The target is a DNA-binding transcriptional regulator of the ArsR family from Rhodospirillaceae.

Target sequence: MTLPRAYLDLVEDIGEAAAARLVAVRGGVDVYVPARFDPDHALVRALGEAHARALIAARPRERIAVPSCRQAHRRAMIRRLYDSGETLGSIALALGLNQRHVRRLLAAMGRADPHQLDLFSPPDET

Starting minibinder sequence: SINVEGMSPYEMFFLIMALYLEMKQTGTEEAREEFLRTARKVYRRDPQAVKEGIEEAEEVLAAQ

Computed backbone of the complex, before any changes:
């Protein structure tokens, strides 16, 4: 799965489990990291004590724009469904996307065969 | 204690991945129970998020 740089930076600082949990509960919003652990802080309730301590240790007094990771998740689901044998139409229906968008994303990941219906090639173009 | 009712499919996917990793990395009964409780709640809403979240977590573990 291709993930945003901001997510990968979080993984480096606090580990994958903590980064994934932060995305799950605060993806796409700003989080203010306190200077020290406080068991009554909303961040501790959202992440649990261990993850909150790791985040406070790594990024005290920082405001973090937590990445949403929505596009990375969408691409991962498309890839897995395609590799499992699902048709483009079924993938599009399952994810609420149109089939052209699914095809475009798969081509960007090196999965689509653009030459399957070559009879539509422009007559004078390369 | 995690409220999954307001979560989108991508949020539930990352939650499952996180809790699965927590269970595997700590090995505690507490972490296992939290994963199972949450996975049952998520499964009722979006079985695909559970399946894909576990698969992604397994890929993360395999890359280590």
């Amino acid at each position: 799965m291709t993930l945003p740089r901001a997510y990968l930076d979080l993984v480096e600082d606090i580990g994958e489990a903590a980064a994934a949990r932060l995305v799950a509960v605060r993806g796409g919003v700003d989080v203010y990291v306190p200077a020290r652990f406080d068991p009554d802080h909303a961040l501790v309730r959202a992440l649990g004590e261990a993850h909150a301590r790791a985040l406070i240790a790594a990024r005290p007094r920082e405001r973090i724009a937590v990445p949403s990771c929505r596009q990375a998740h969408r691409r991962a689901m498309i890839r897995r469904l395609y590799d499992s044998g699902e048709t483009l139409g079924s993938i599009a229906l399952a994810l609420g996307l149109n089939q052209r968008h699914v095809r475009r994303l798969l081509a960007a990941m090196g999965r689509a065969d653009p030459h399957q219906l070559d009879l539509f090639s422009p007559p004078d173009e390369t | 204690s995690i409220n999954v009712e307001g979560m989108s499919p991508y949020e539930m996917f990352f939650l499952i991945m996180a809790l699965y990793l927590e269970m595997k990395q700590t090995g505690t009964e507490e972490a296992r129970e939290e994963f199972l409780r949450t996975a049952r709640k998520v499964y009722r809403r979006d079985p695909q998020a559970v399946k894909e979240g576990i698969e992604e977590a397994e890929e993360v573990l395999a890359a280590q």

Every structure and outcome described here is computed, and none rests on a binding measurement.

Trial 1 makes E11Q in the binder's first helix, and the variant is predicted to bind better than the starting design. Glu11 only rests against target Ala24, whereas Gln11 keeps that contact and adds a hydrogen bond to the Ala24 backbone. An amide can donate to a backbone carbonyl and a carboxylate cannot, which probably explains the gain. This variant becomes the reference, the best design so far.

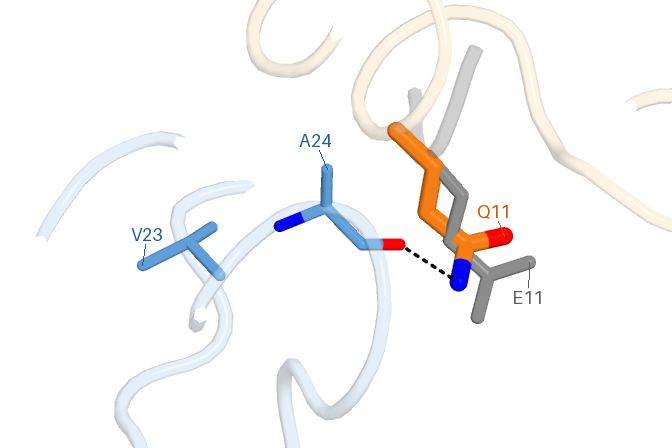
E11Q beside target Val23 and Ala24, with the old side chain gray, the new one orange and target residues blue. Here and below, any dashes link polar atoms that lie close in one sampled model; the description keeps to bonds found in a majority of the models.

Trial 2 combines P9N, Q11V and E52F, and predicted affinity falls sharply. No reliable complex emerges. In the reference, binder Pro9 grazes target His73, Gln11 bonds to target Ala24, and Glu52 lies against target Met77 while forming a salt bridge with Arg80. Valine and phenylalanine cannot make those polar interactions, but the loss cannot be assigned to any one substitution.

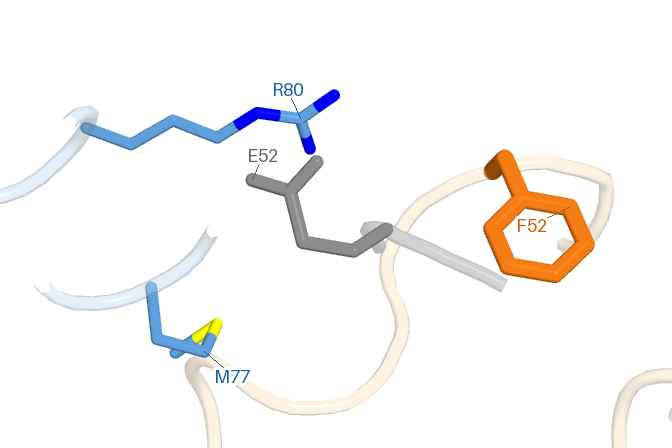
E52F near target Met77 and Arg80, overlaid on the reference pose.

In trial 3, A18F is predicted to be strongly deleterious. Binder Ala18, in the first helix, sits against target Ala20 and Arg21, and with Phe18 the model finds no dependable binding arrangement. The space between these helices is probably too tight for an aromatic ring.

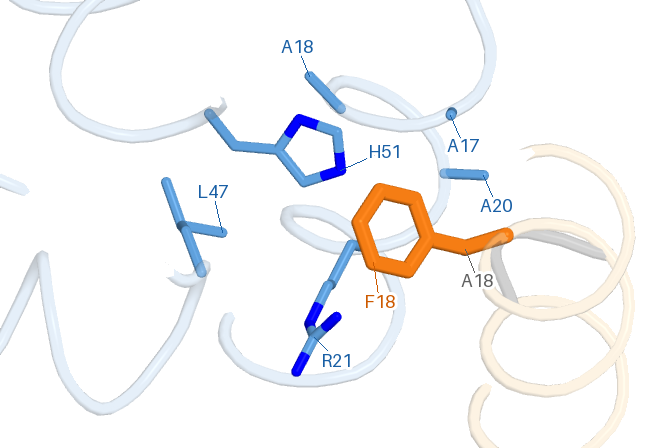
A18F near target Ala17, Ala20, Arg21 and His51, overlaid on the reference pose.

Trial 4, E22A, scores far below the reference. Binder Glu22, further along the first helix, forms a salt bridge with target Arg21 and a hydrogen bond with His51. Alanine can do neither, and the binder docks differently, with Ala22 against target Ala108 and Met109. The polar contacts seem to help fix the binder's placement.

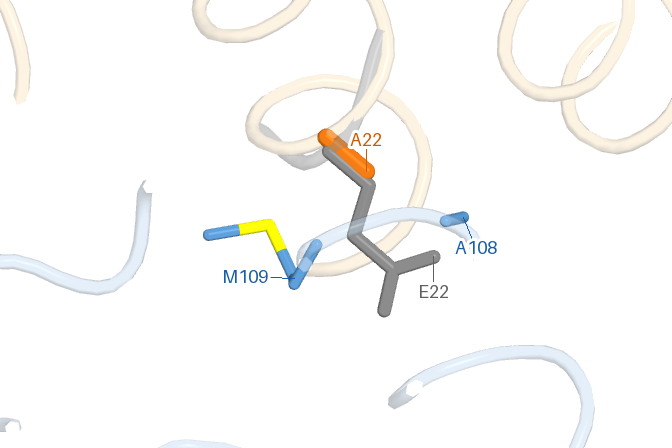
E22A near target Ala108 and Met109, with the old binder overlaid on the new pose.

With Y10K in trial 5, predicted affinity falls. Binder Tyr10 contacts target Val23, Arg70 and His73 and hydrogen-bonds to the Gly27 backbone. Lys10 touches only target Cys69 and His73, and nearby contacts rearrange, with binder Gln11 no longer resting on target Ala24. A positive charge may be unwelcome so close to target Arg70.

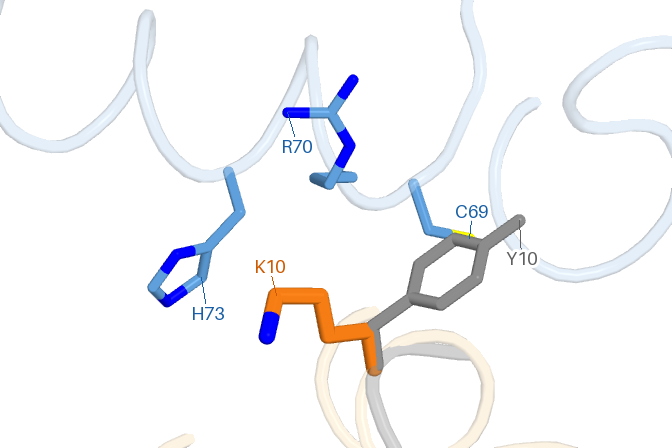
Y10K near target Cys69, Arg70 and His73, with the old binder overlaid on the new pose.

Trial 6 tests P9G, which is predicted to be neutral. Proline and glycine at this binder position both just brush target His73, so there is little interaction to lose. The reference still carries E11Q alone.

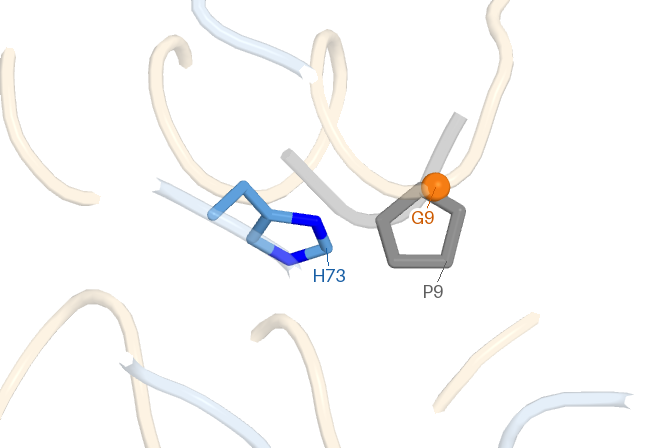
P9G beside target His73.

Trial 7 brings together F13R, F14K and A18P, and the variant is predicted to bind much worse. It yields no trustworthy pose. In the reference, binder Phe13 contacts target Met1 and His73, while Phe14 nestles among target Leu3, Tyr7, Ala20, Val23, Ala24 and Cys69. Charges are poorly suited to this largely nonpolar surface, and a proline in place of Ala18 may distort the binder's helix. Their separate effects are unresolved.

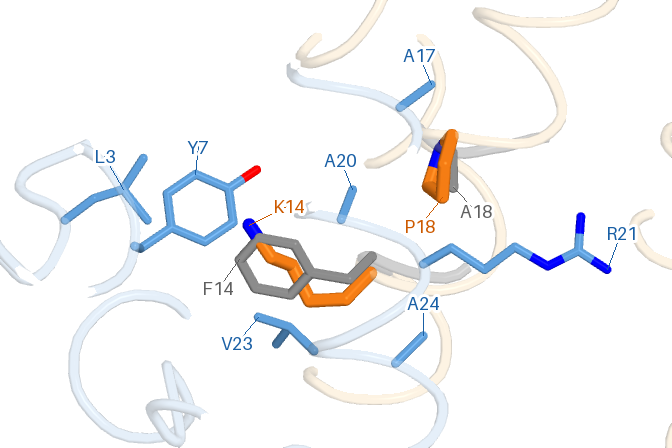
F14K and A18P near target Tyr7, Ala20, Arg21 and Ala24, overlaid on the reference pose.

In trial 8, Y10T raises predicted affinity. Binder Thr10 gives up the tyrosine's contacts with target Val23 and Gly27, but stays against Arg70 and His73 and gains a hydrogen bond to His73. A short, uncharged side chain with a well-placed hydroxyl appears to suit this site better than either the ring or lysine. The reference now carries Y10T and E11Q.

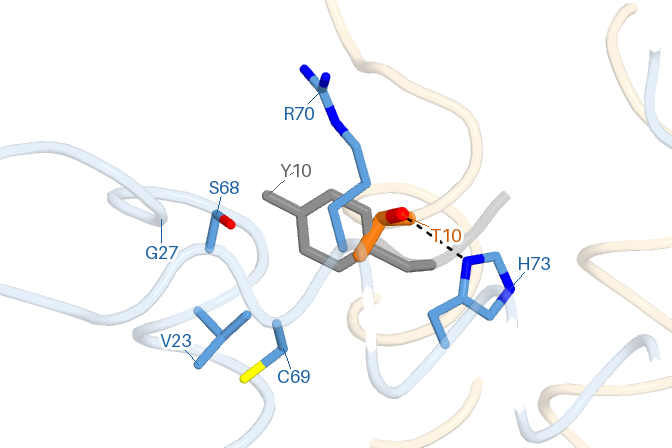
Y10T among target Val23, Gly27, Arg70 and His73.

Trial 9 makes E22T, and predicted affinity drops steeply. The bonds from binder Glu22 to target Arg21 and His51 disappear, and the binder adopts another pose, with Thr22 against target Met109. In this background, a short hydroxyl side chain seems unable to hold the original placement.

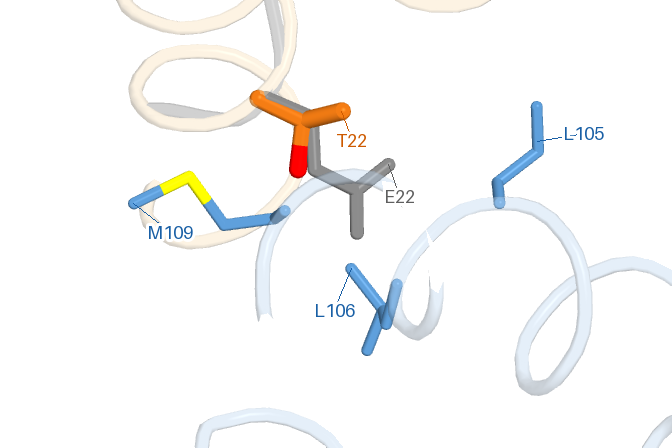
E22T near target Leu105, Leu106 and Met109, with the old binder overlaid on the new pose.

P9S, in trial 10, scores level with the reference and is not kept. Binder Ser9 skims target His73 just as proline does, consistent with a position at the edge of the interface.

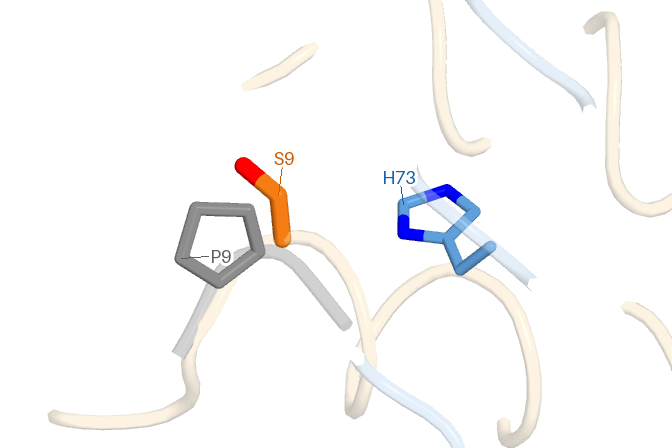
P9S beside target His73.

Trial 11 makes K51R in the binder's third helix and leaves predicted affinity about the same. Neither side chain makes a lasting contact with the target, and the charge is conserved. The reference keeps Lys51.

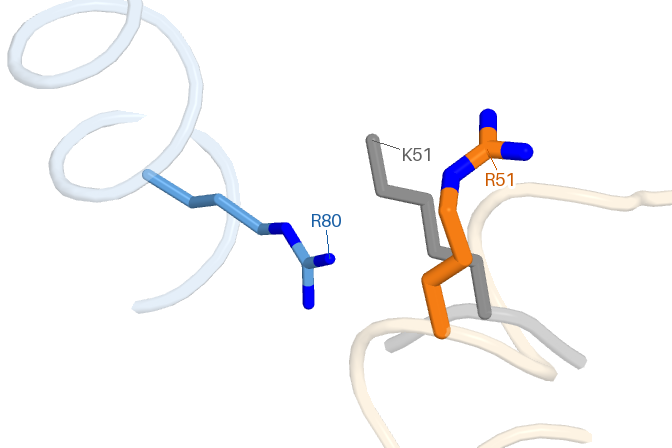
K51R with target Arg80.

In trial 12, E56V is predicted to be neutral. Binder Glu56, also in the third helix, contacts target Met1 and forms a salt bridge with Arg80, whereas Val56 has only glancing contact with either. The bridge may be worth little, or a new contact between binder Phe13 and target Met77 may compensate. Glu56 stays.

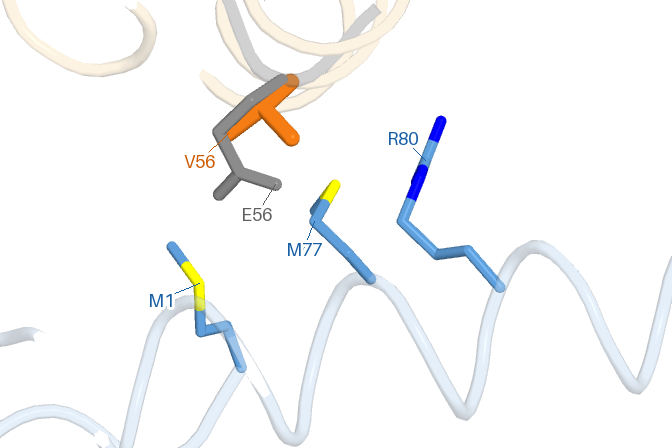
E56V near target Met1, Met77 and Arg80.

Trial 13 tests F13R alone, and the variant is predicted to bind far worse. Binder Phe13 lies against target Met1 and His73, but Arg13 hardly reaches His73. The pose shifts, breaking the hydrogen bond from binder Thr10 to target His73 and loosening Gln11 from target Ala24. The ring thus appears to seat the first helix in a way that a flexible, charged side chain cannot.

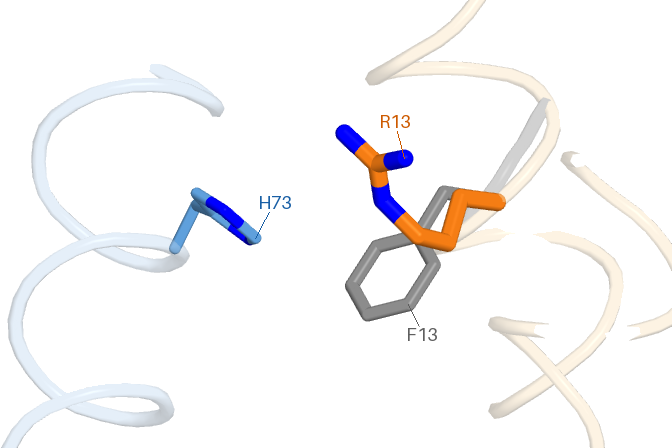
F13R beside target His73, with the old binder overlaid on the new pose.

Trial 14 combines Q48L, E52M and E55L along the third helix, and the set is predicted to be beneficial. In the reference, all three binder residues meet the target only marginally. Leu48 now rests on target Met77 and Leu81, and Met52 covers Met77, Arg80 and Leu81. Leu55 lies along target Arg80 and hydrogen-bonds to it through its own backbone. Covering this hydrophobic patch, including the aliphatic stem of the arginine, plausibly explains the gain, though no substitution can be credited individually. All three enter the reference.

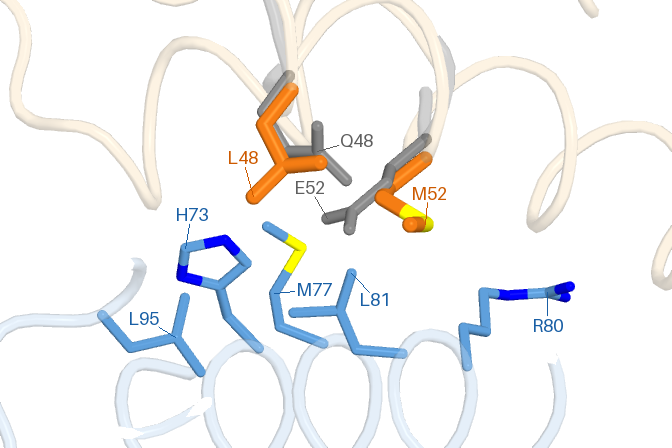
E52M and Q48L near target Met77, Arg80 and Leu81.

In trial 15, E22I scores far below the new reference. Isoleucine can replace neither the salt bridge from binder Glu22 to target Arg21 nor the hydrogen bond to His51, and no well-defined complex is obtained. A branched, nonpolar group appears to be a poor match for these polar partners.

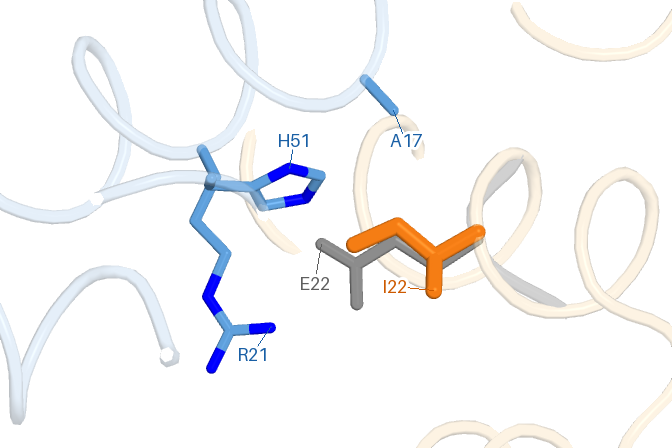
E22I near target Ala17, Arg21 and His51, overlaid on the reference pose.

Trial 16 combines P9S, A18G and E22T, with no clear change in predicted affinity. Binder Ser9 remains peripheral, Gly18 only grazes target Ala17 and Ala20, and Thr22 keeps a hydrogen bond to target His51 without the Arg21 salt bridge. That bridge is therefore not always needed, despite the result of trial 9. Glycine may let the helix settle so that threonine reaches His51, or the remodelled third helix may steady the pose, and this trial cannot distinguish the two. The reference is unchanged.

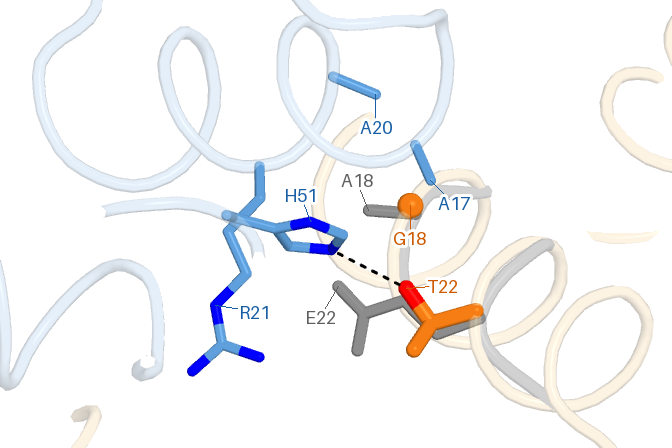
E22T and A18G near target Ala17, Ala20, Arg21 and His51.

Trial 17 tests A18G alone, and it is predicted to be neutral. Without the methyl group, snug contact with target Ala20 and Arg21 gives way to a light touch on Ala17 and Ala20, while binder Ile2 picks up a contact with target Arg21. Together with A18F, this suggests that smallness matters more here than the methyl itself. Ala18 is retained.

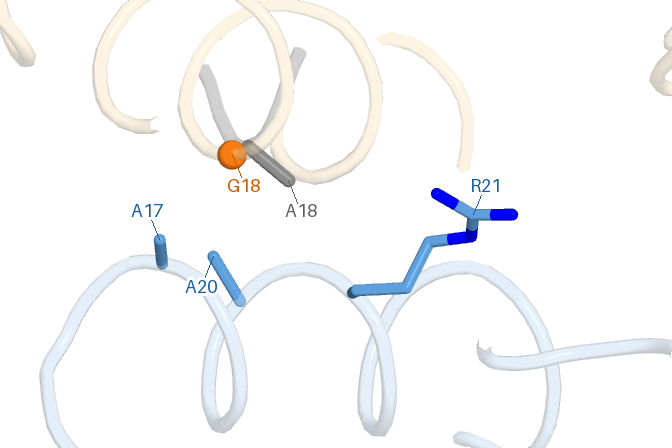
A18G beside target Ala17, Ala20 and Arg21.

The best design overall is that of trial 14, which carries Y10T, E11Q, Q48L, E52M and E55L. It is predicted to bind far better than the starting design, with a confidently modelled interface.

Final sequence: SINVEGMSPTQMFFLIMALYLEMKQTGTEEAREEFLRTARKVYRRDPLAVKMGILEAEEVLAAQ

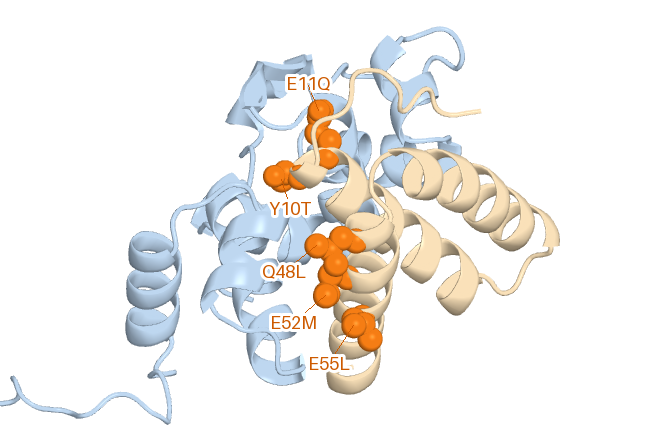
The final complex, with the target pale blue, the binder pale orange and side chains that differ from the start as orange spheres.

For this target, the predictions favor a first helix with a nonpolar center and polar contacts at either end. Binder Phe13 rests on target Met1 and His73, and Phe14 fills the site around target Tyr7, Ala20, Val23 and Ala24, although Phe14 is never varied alone. Position 18 suits alanine or glycine. Threonine at 10 and glutamine at 11 supply hydrogen bonds to target His73 and the Ala24 backbone. Glutamate is the most dependable choice at 22, facing target Arg21 and His51, with threonine tolerated in only one of two backgrounds.

On the third helix, the predictions favor hydrophobic side chains at 48, 52 and 55 as a group, covering target Met77, Arg80 and Leu81. Binder Glu34 and Glu59 form untested salt bridges to target arginines, while positions 9, 51 and 56 accept the substitutions tried there singly. The changes to avoid, by these predictions, are a positive charge at 10 or 13, bulk at 18 and a nonpolar side chain at 22.